The target was the Apoptosis 2 inhibitor-like Protein from Tenebrionidae.

Target sequence: MTQNLCDVLQTNLEYCFEANRKSTFKKWVFSDKVMCNAAKLAEAGFIFVGNSLEPDSVKCFLCNKSLDCWAEDDDPWTEHIKHSPKCSFAKKNKPEKSLTLSEFIDFRNELIERVVDRALQESLEDVKGQVDDILQMMSALK

Starting minibinder sequence: NLRKKLKNIMNIILLLLLKLSNKKEDEEVRELAKELGVDFTFGEDEENKEIAEKFIEGLNKYAIKFVKDMEKFIEEILK

All structures and outcomes described here were computed with a structural model, so they are plausible predictions that no measurement has verified.

The first design combined the binder mutations L59F and I64A, which seemed to hurt predicted binding badly. In the binder's second helix, L59 had rested against target R108 and hydrogen-bonded to it through the backbone, while I64 had covered target L9 and Q10. After the change, the binder could not be placed reliably on the target. The aromatic ring may have crowded its site, or alanine may have left a gap, but neither mutation could be blamed alone. The starting sequence remained the working design.

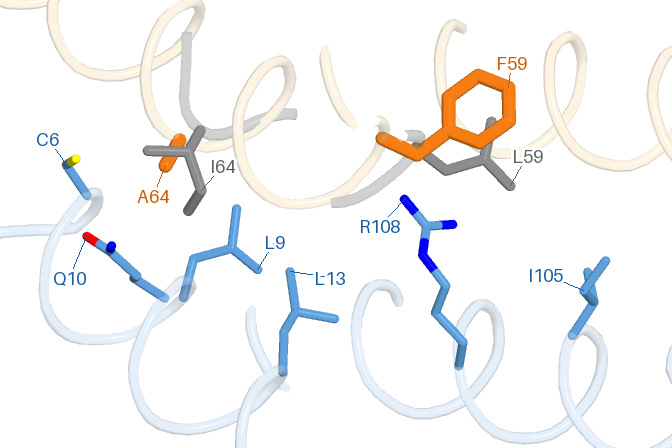
L59F and I64A are shown with old side chains in gray, new ones in orange, and target C6, L9, Q10, L13, I105 and R108 in blue. Throughout, dashed lines are the polar contacts of just the one model drawn; some don't hold up in repeat predictions, and the text doesn't count them.

The variant with I12L and F42L was predicted to keep about the same affinity. In the first helix, binder residue 12 held on to target L120 and traded S123 for L124. In the binder's loop, F42 had spread across target E96, K97, T100, L101 and F104. Leucine lay against L99, L101 and F104 and kept the backbone hydrogen bond to L99. Both sites stayed hydrophobic, which probably made the pair tolerable. Neither mutation was kept.

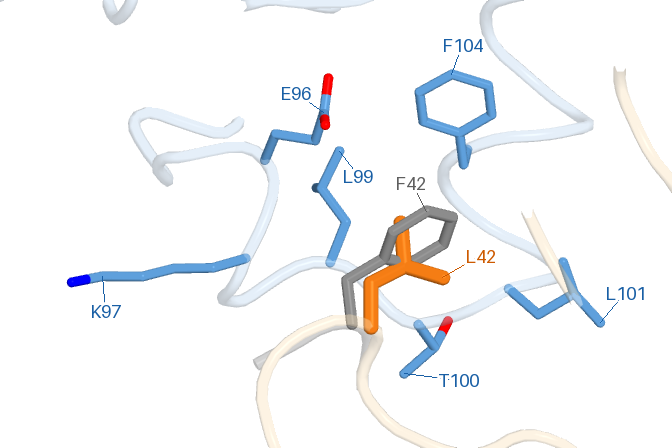
F42L is shown with target E96, K97, L99, T100, L101 and F104.

Introduced together, I56W and E71K gave a predicted affinity that was severely compromised. Binder I56, in the second helix, had nestled among target F17, L101 and F104, whereas E71, farther along, had only grazed target N4, L5 and C6. No dependable bound arrangement emerged for the variant. Tryptophan may have been too large for that hydrophobic patch, although the charge reversal at 71 could not be excluded as a cause. Both mutations were dropped.

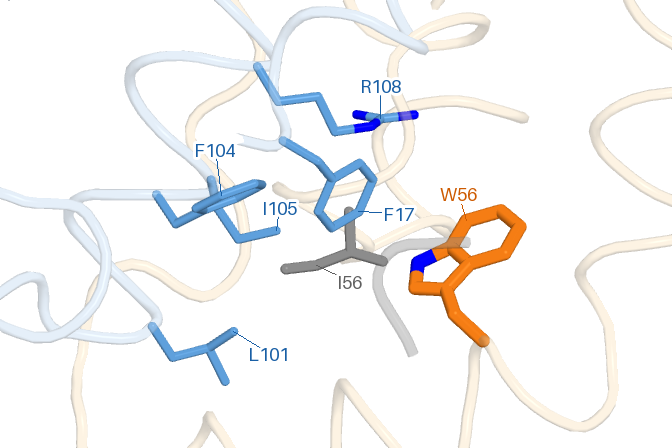
I56W is laid onto the earlier design's pose, beside target F17, L101, F104, I105 and R108.

K65D left modelled binding essentially unchanged. This second-helix position made no lasting contact with the target as either lysine or aspartate, which probably explained why even a reversed charge mattered so little. The working design stayed as it was.

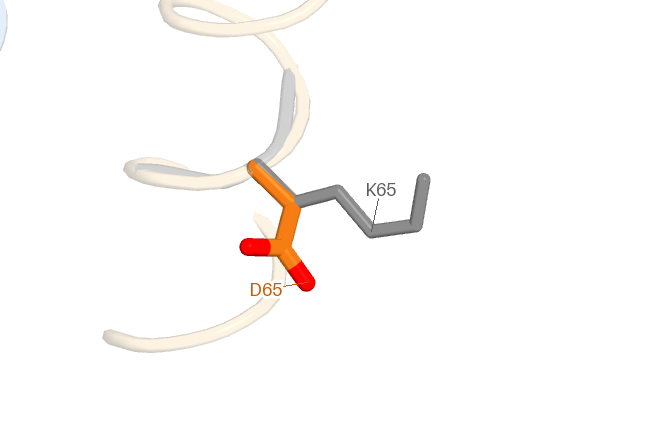
K65D is shown with no target residue near enough to be drawn.

With K19G and A63L, the binder was expected to bind about as tightly as before. K19, in the first helix, had lain against target E113 and V116 and formed a salt bridge with D117, while glycine merely brushed V116. In the second helix, A63 had scarcely reached the target, but leucine met target I112. A gain may have offset a loss, or both effects may have been small. The pair was not adopted.

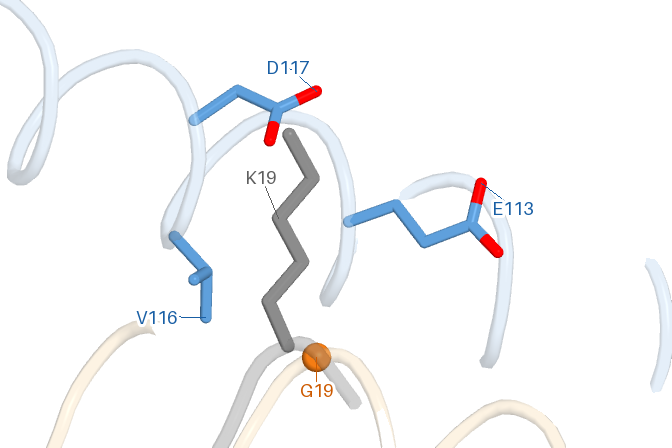
K19G is shown with target E113, V116 and D117.

F55L, in the second helix, seemed to help predicted binding. The residue's own contacts did not explain this, since phenylalanine had only skimmed target I105 and leucine only skimmed target L101. Elsewhere, binder N22 exchanged a hydrogen bond to the backbone of target N109 for bonds to the R108 and N109 side chains, and binder D26 came against target I105. The smaller side chain may have let the helices settle differently. F55L entered the working design.

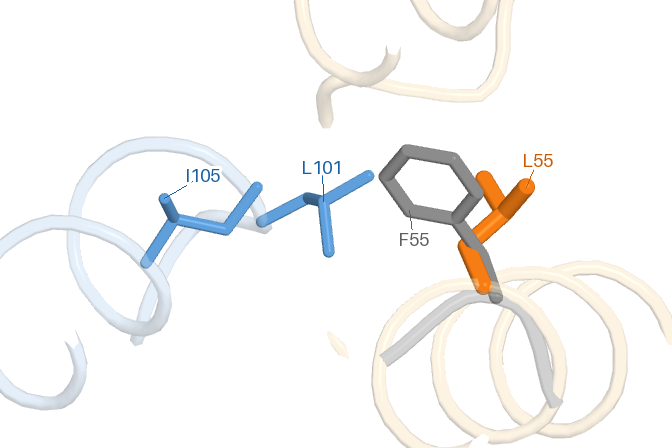
F55L is shown with target L101 and I105.

The I56V variant was predicted to match the affinity of this new working design. Isoleucine had touched target F17, L101, F104 and I105. Valine, one carbon smaller, retained F17 and F104, while binder A52 picked up the contact with target L101. The patch apparently accepted a smaller branched residue, perhaps because a neighbour shared the work. I56 was retained.

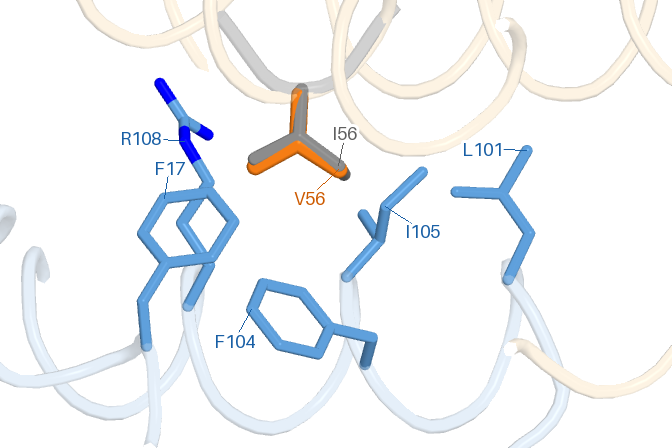
I56V is shown with target F17, L101, F104, I105 and R108.

Introduced into the first helix, N22D gave a computed affinity that was conserved. Asparagine had hydrogen-bonded to target R108 and N109. Aspartate instead formed a salt bridge with R108 and stayed against target I112. A charged group is costly to pull away from water, so the salt bridge may have been worth no more than the bonds it replaced. The mutation was set aside.

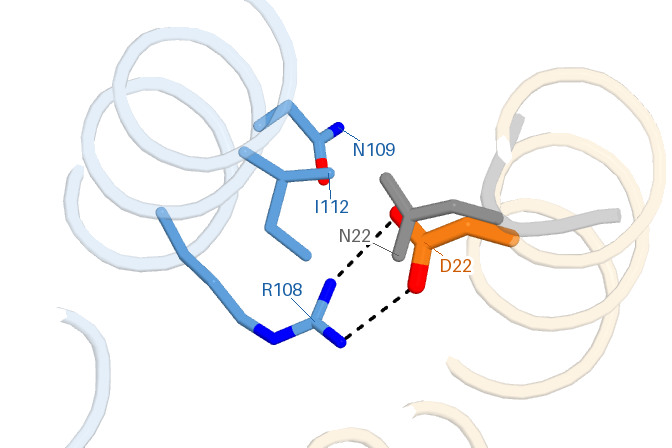
N22D is shown with target R108, N109 and I112.

I56M weakened predicted binding. Methionine reached target F17, L101, F104 and I105, as isoleucine had, and extended to R108. However, binder D26 lost its hold on target N109, and binder R30 lost its hydrogen bond to the backbone of target S102. Together with the valine and tryptophan designs, this suggested that the site suited compact residues, and that a longer one could disturb polar contacts elsewhere. Isoleucine stayed.

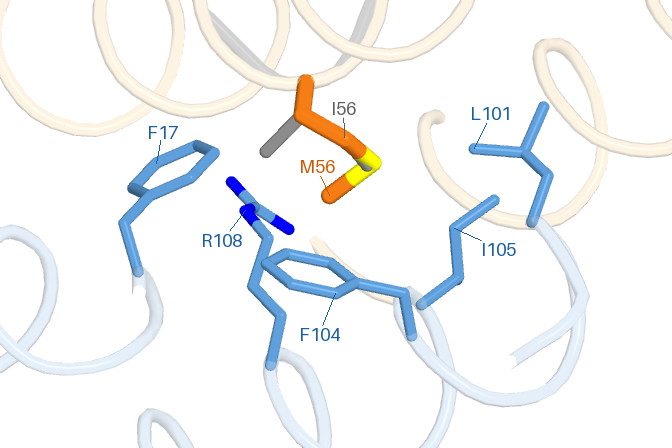
I56M is shown with target F17, L101, F104, I105 and R108.

With T41P, the binder was expected to bind more tightly. In the loop, threonine had leaned on target S98 and L99, and proline kept only S98. Binder D39 gained a hydrogen bond to the backbone of target L101, while binder D26 lost some packing. Because proline restricts backbone rotation, it may have held the loop in a shape suited to pairing with the target. T41P joined F55L in the working design.

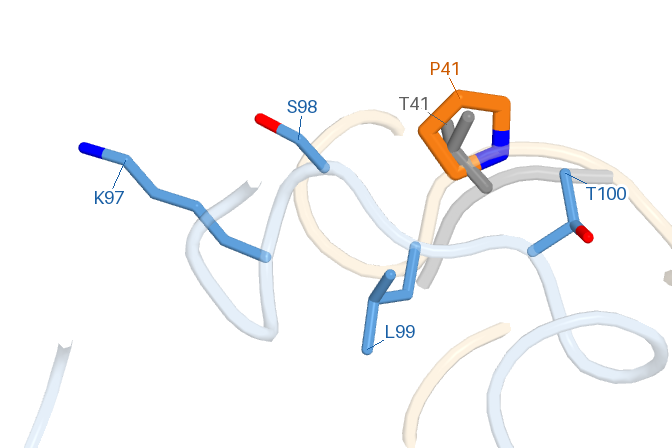
T41P is shown with target K97, S98, L99 and T100.

K5L, near the start of the first helix, seemed not to matter for predicted binding. Lysine had hardly reached target Q130, whereas leucine settled against V127 and Q130. Binder N8 also gained a hydrogen bond to target Q130, and binder I12 met target L124. These additions lay at one end of the interface, where they may have been too exposed to contribute much. The working design was left alone.

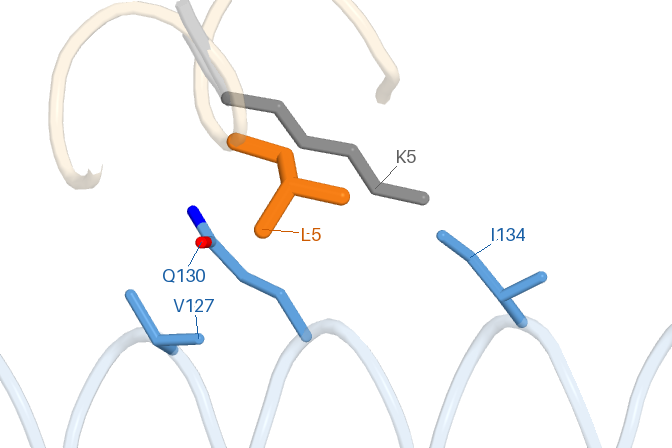
K5L is shown with target V127, Q130 and I134.

The F40K variant was predicted to gain affinity for the target. Both side chains made only glancing contact with target L99, T100 and L101, so the contacts offered no explanation. Lysine may have suited a partly exposed loop position better than an oily ring did. F40K was carried forward with F55L and T41P.

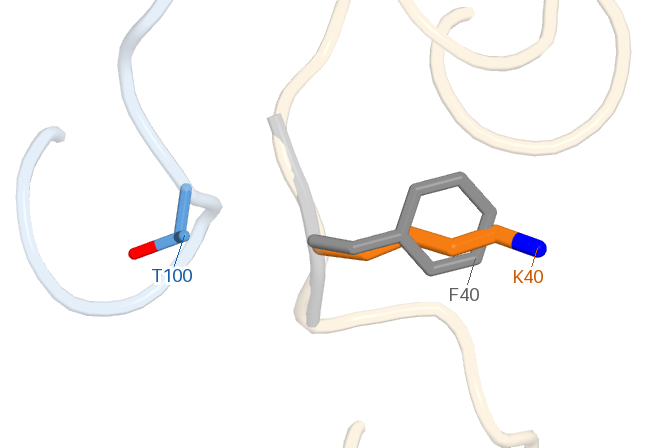
F40K is shown with target T100.

Placed in the first helix, K23R gave a modelled affinity that was much the same. Neither residue engaged the target steadily, and the positive charge was preserved, so there was little for the interface to register. The mutation was not kept.

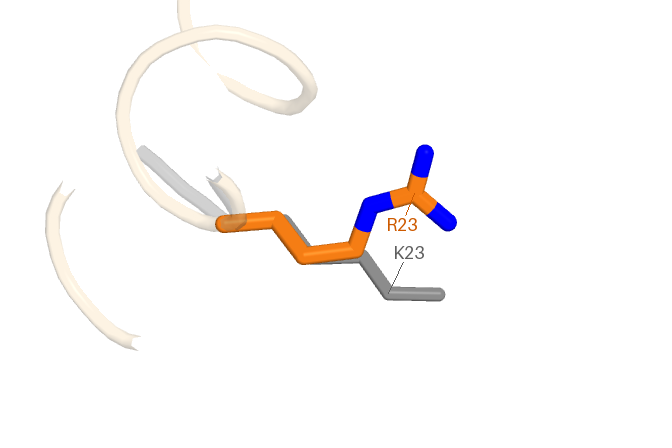
K23R is shown with no target residue close enough to appear.

L59I made no appreciable difference to predicted binding. Leucine had rested on target I105 and R108. Isoleucine gave up I105 but preserved both the packing and the backbone hydrogen bond with R108, while binder I64 shifted from target L9 to L13. The site apparently tolerated a reshaped side chain of equal size, which left open whether the bulkier phenylalanine had been harmful earlier. L59 remained.

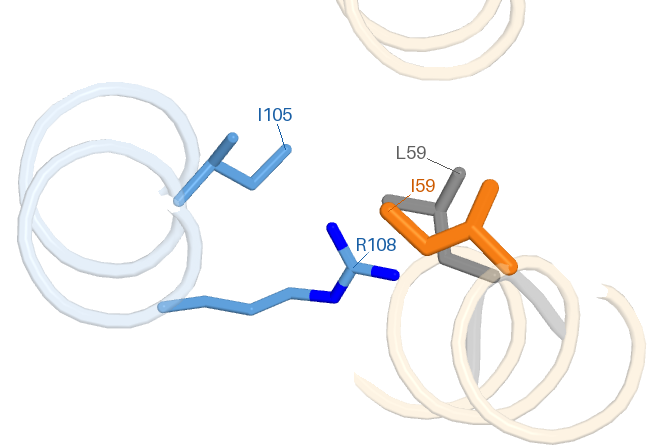
L59I is shown with target I105 and R108.

With E71M, the binder was expected to bind just as tightly. Glutamate, late in the second helix, had sat at the fringe of target N4, L5 and C6, and methionine made firmer contact with N4. Lying against a polar loop residue probably buried little hydrophobic surface. The mutation was not adopted.

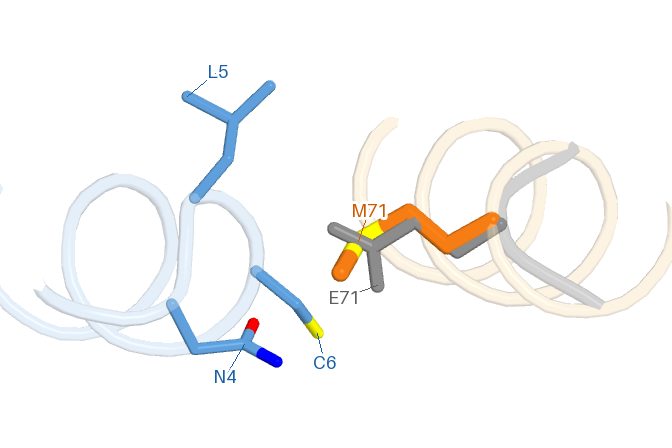
E71M is shown with target N4, L5 and C6.

E71L seemed to have no real effect on predicted binding. In place of glutamate's faint contacts, leucine touched target T2, and binder K19 came against target E113. Two hydrophobic replacements had now found different partners without benefit, suggesting that this position had no well-defined pocket to fill. E71 stayed in the working design.

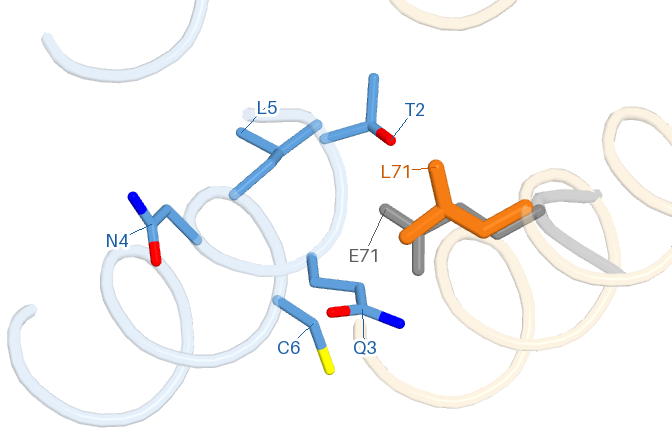
E71L is shown with target T2, Q3, N4, L5 and C6.

K5L and D39M together strengthened predicted binding. Binder residue 5 went from touching target Q130 to covering V127 as well, and binder N8 again bonded to Q130. In the loop, D39 had hydrogen-bonded to the backbone of target L101 and S102 and to the S102 side chain. Methionine surrendered these bonds and only grazed target T100. Meanwhile, binder R30 gained a hydrogen bond to target S102, binder N22 met target I112, and binder E53 no longer sat near the like-charged target E96.

Since K5L alone had been neutral in an earlier working design, the gain plausibly came from D39M or from the combination, but D39M was never tried alone. A small rearrangement that eased charge repulsion may have outweighed the lost bonds. Both mutations were kept.

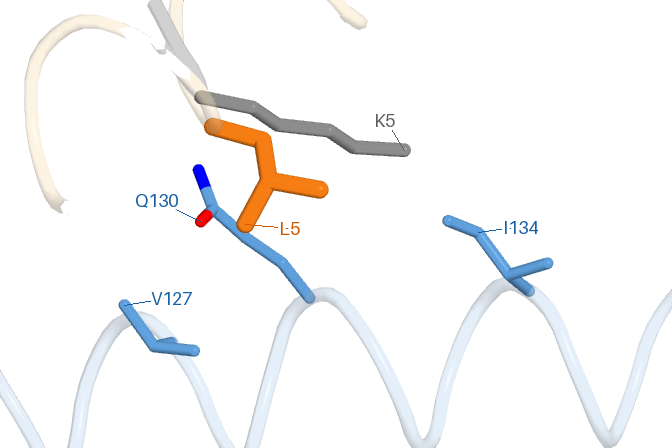
K5L is shown with target V127, Q130 and I134.

The best design overall carried K5L, D39M, F40K, T41P and F55L. It was predicted to bind far better than the starting design, and its interface was modelled with confidence.

Final sequence: NLRKLLKNIMNIILLLLLKLSNKKEDEEVRELAKELGVMKPFGEDEENKEIAEKLIEGLNKYAIKFVKDMEKFIEEILK

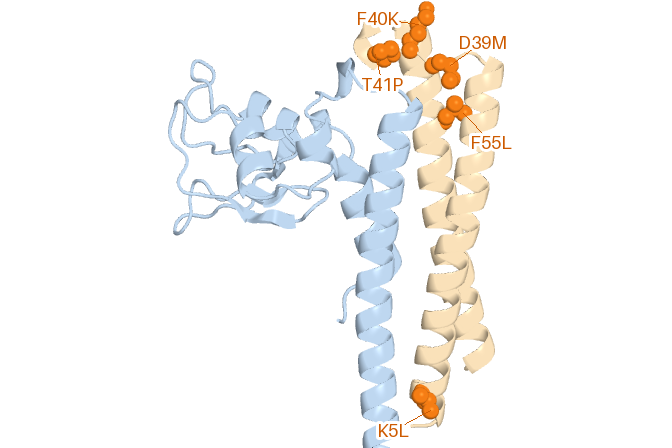
The whole final complex is shown with the target in pale blue, the binder in pale orange, and the side chains that differ from the start as orange spheres.

Taken together, the predictions favored a binder that laid aliphatic side chains along the target's helices. On the binder's first helix, I12, L15 and L18 covered the target surface from V116 to L124. On the second, I56 faced target F17, L101 and F104, L59 faced target I105 and R108, and I64 and V67 covered target L5, C6, L9 and Q10. Binder position 56 did best with isoleucine or valine, 59 accepted leucine or isoleucine, and 55 preferred leucine to phenylalanine.

The favored design also supplied polar partners. Binder N22, D26 and N60 hydrogen-bonded to target R108 or N109, and the positive binder residues K19 and R30 paired with the target's acidic E113, D117 and D106, although K19 could be lost when A63L came with it. In the binder's loop, F42 and G43 paired backbone to backbone with target K97 and L99, with a hydrophobic side chain at 42. Beside them, the predictions favored proline at 41, lysine at 40, and methionine at 39 together with leucine at 5.

The predictions argued against methionine at binder position 56 and, more strongly, against the two mutation pairs that put a large aromatic residue at 56 or 59. They gave no reward for changing the non-contacting positions 23 and 65, or for simply adding a contact at the edge of the interface.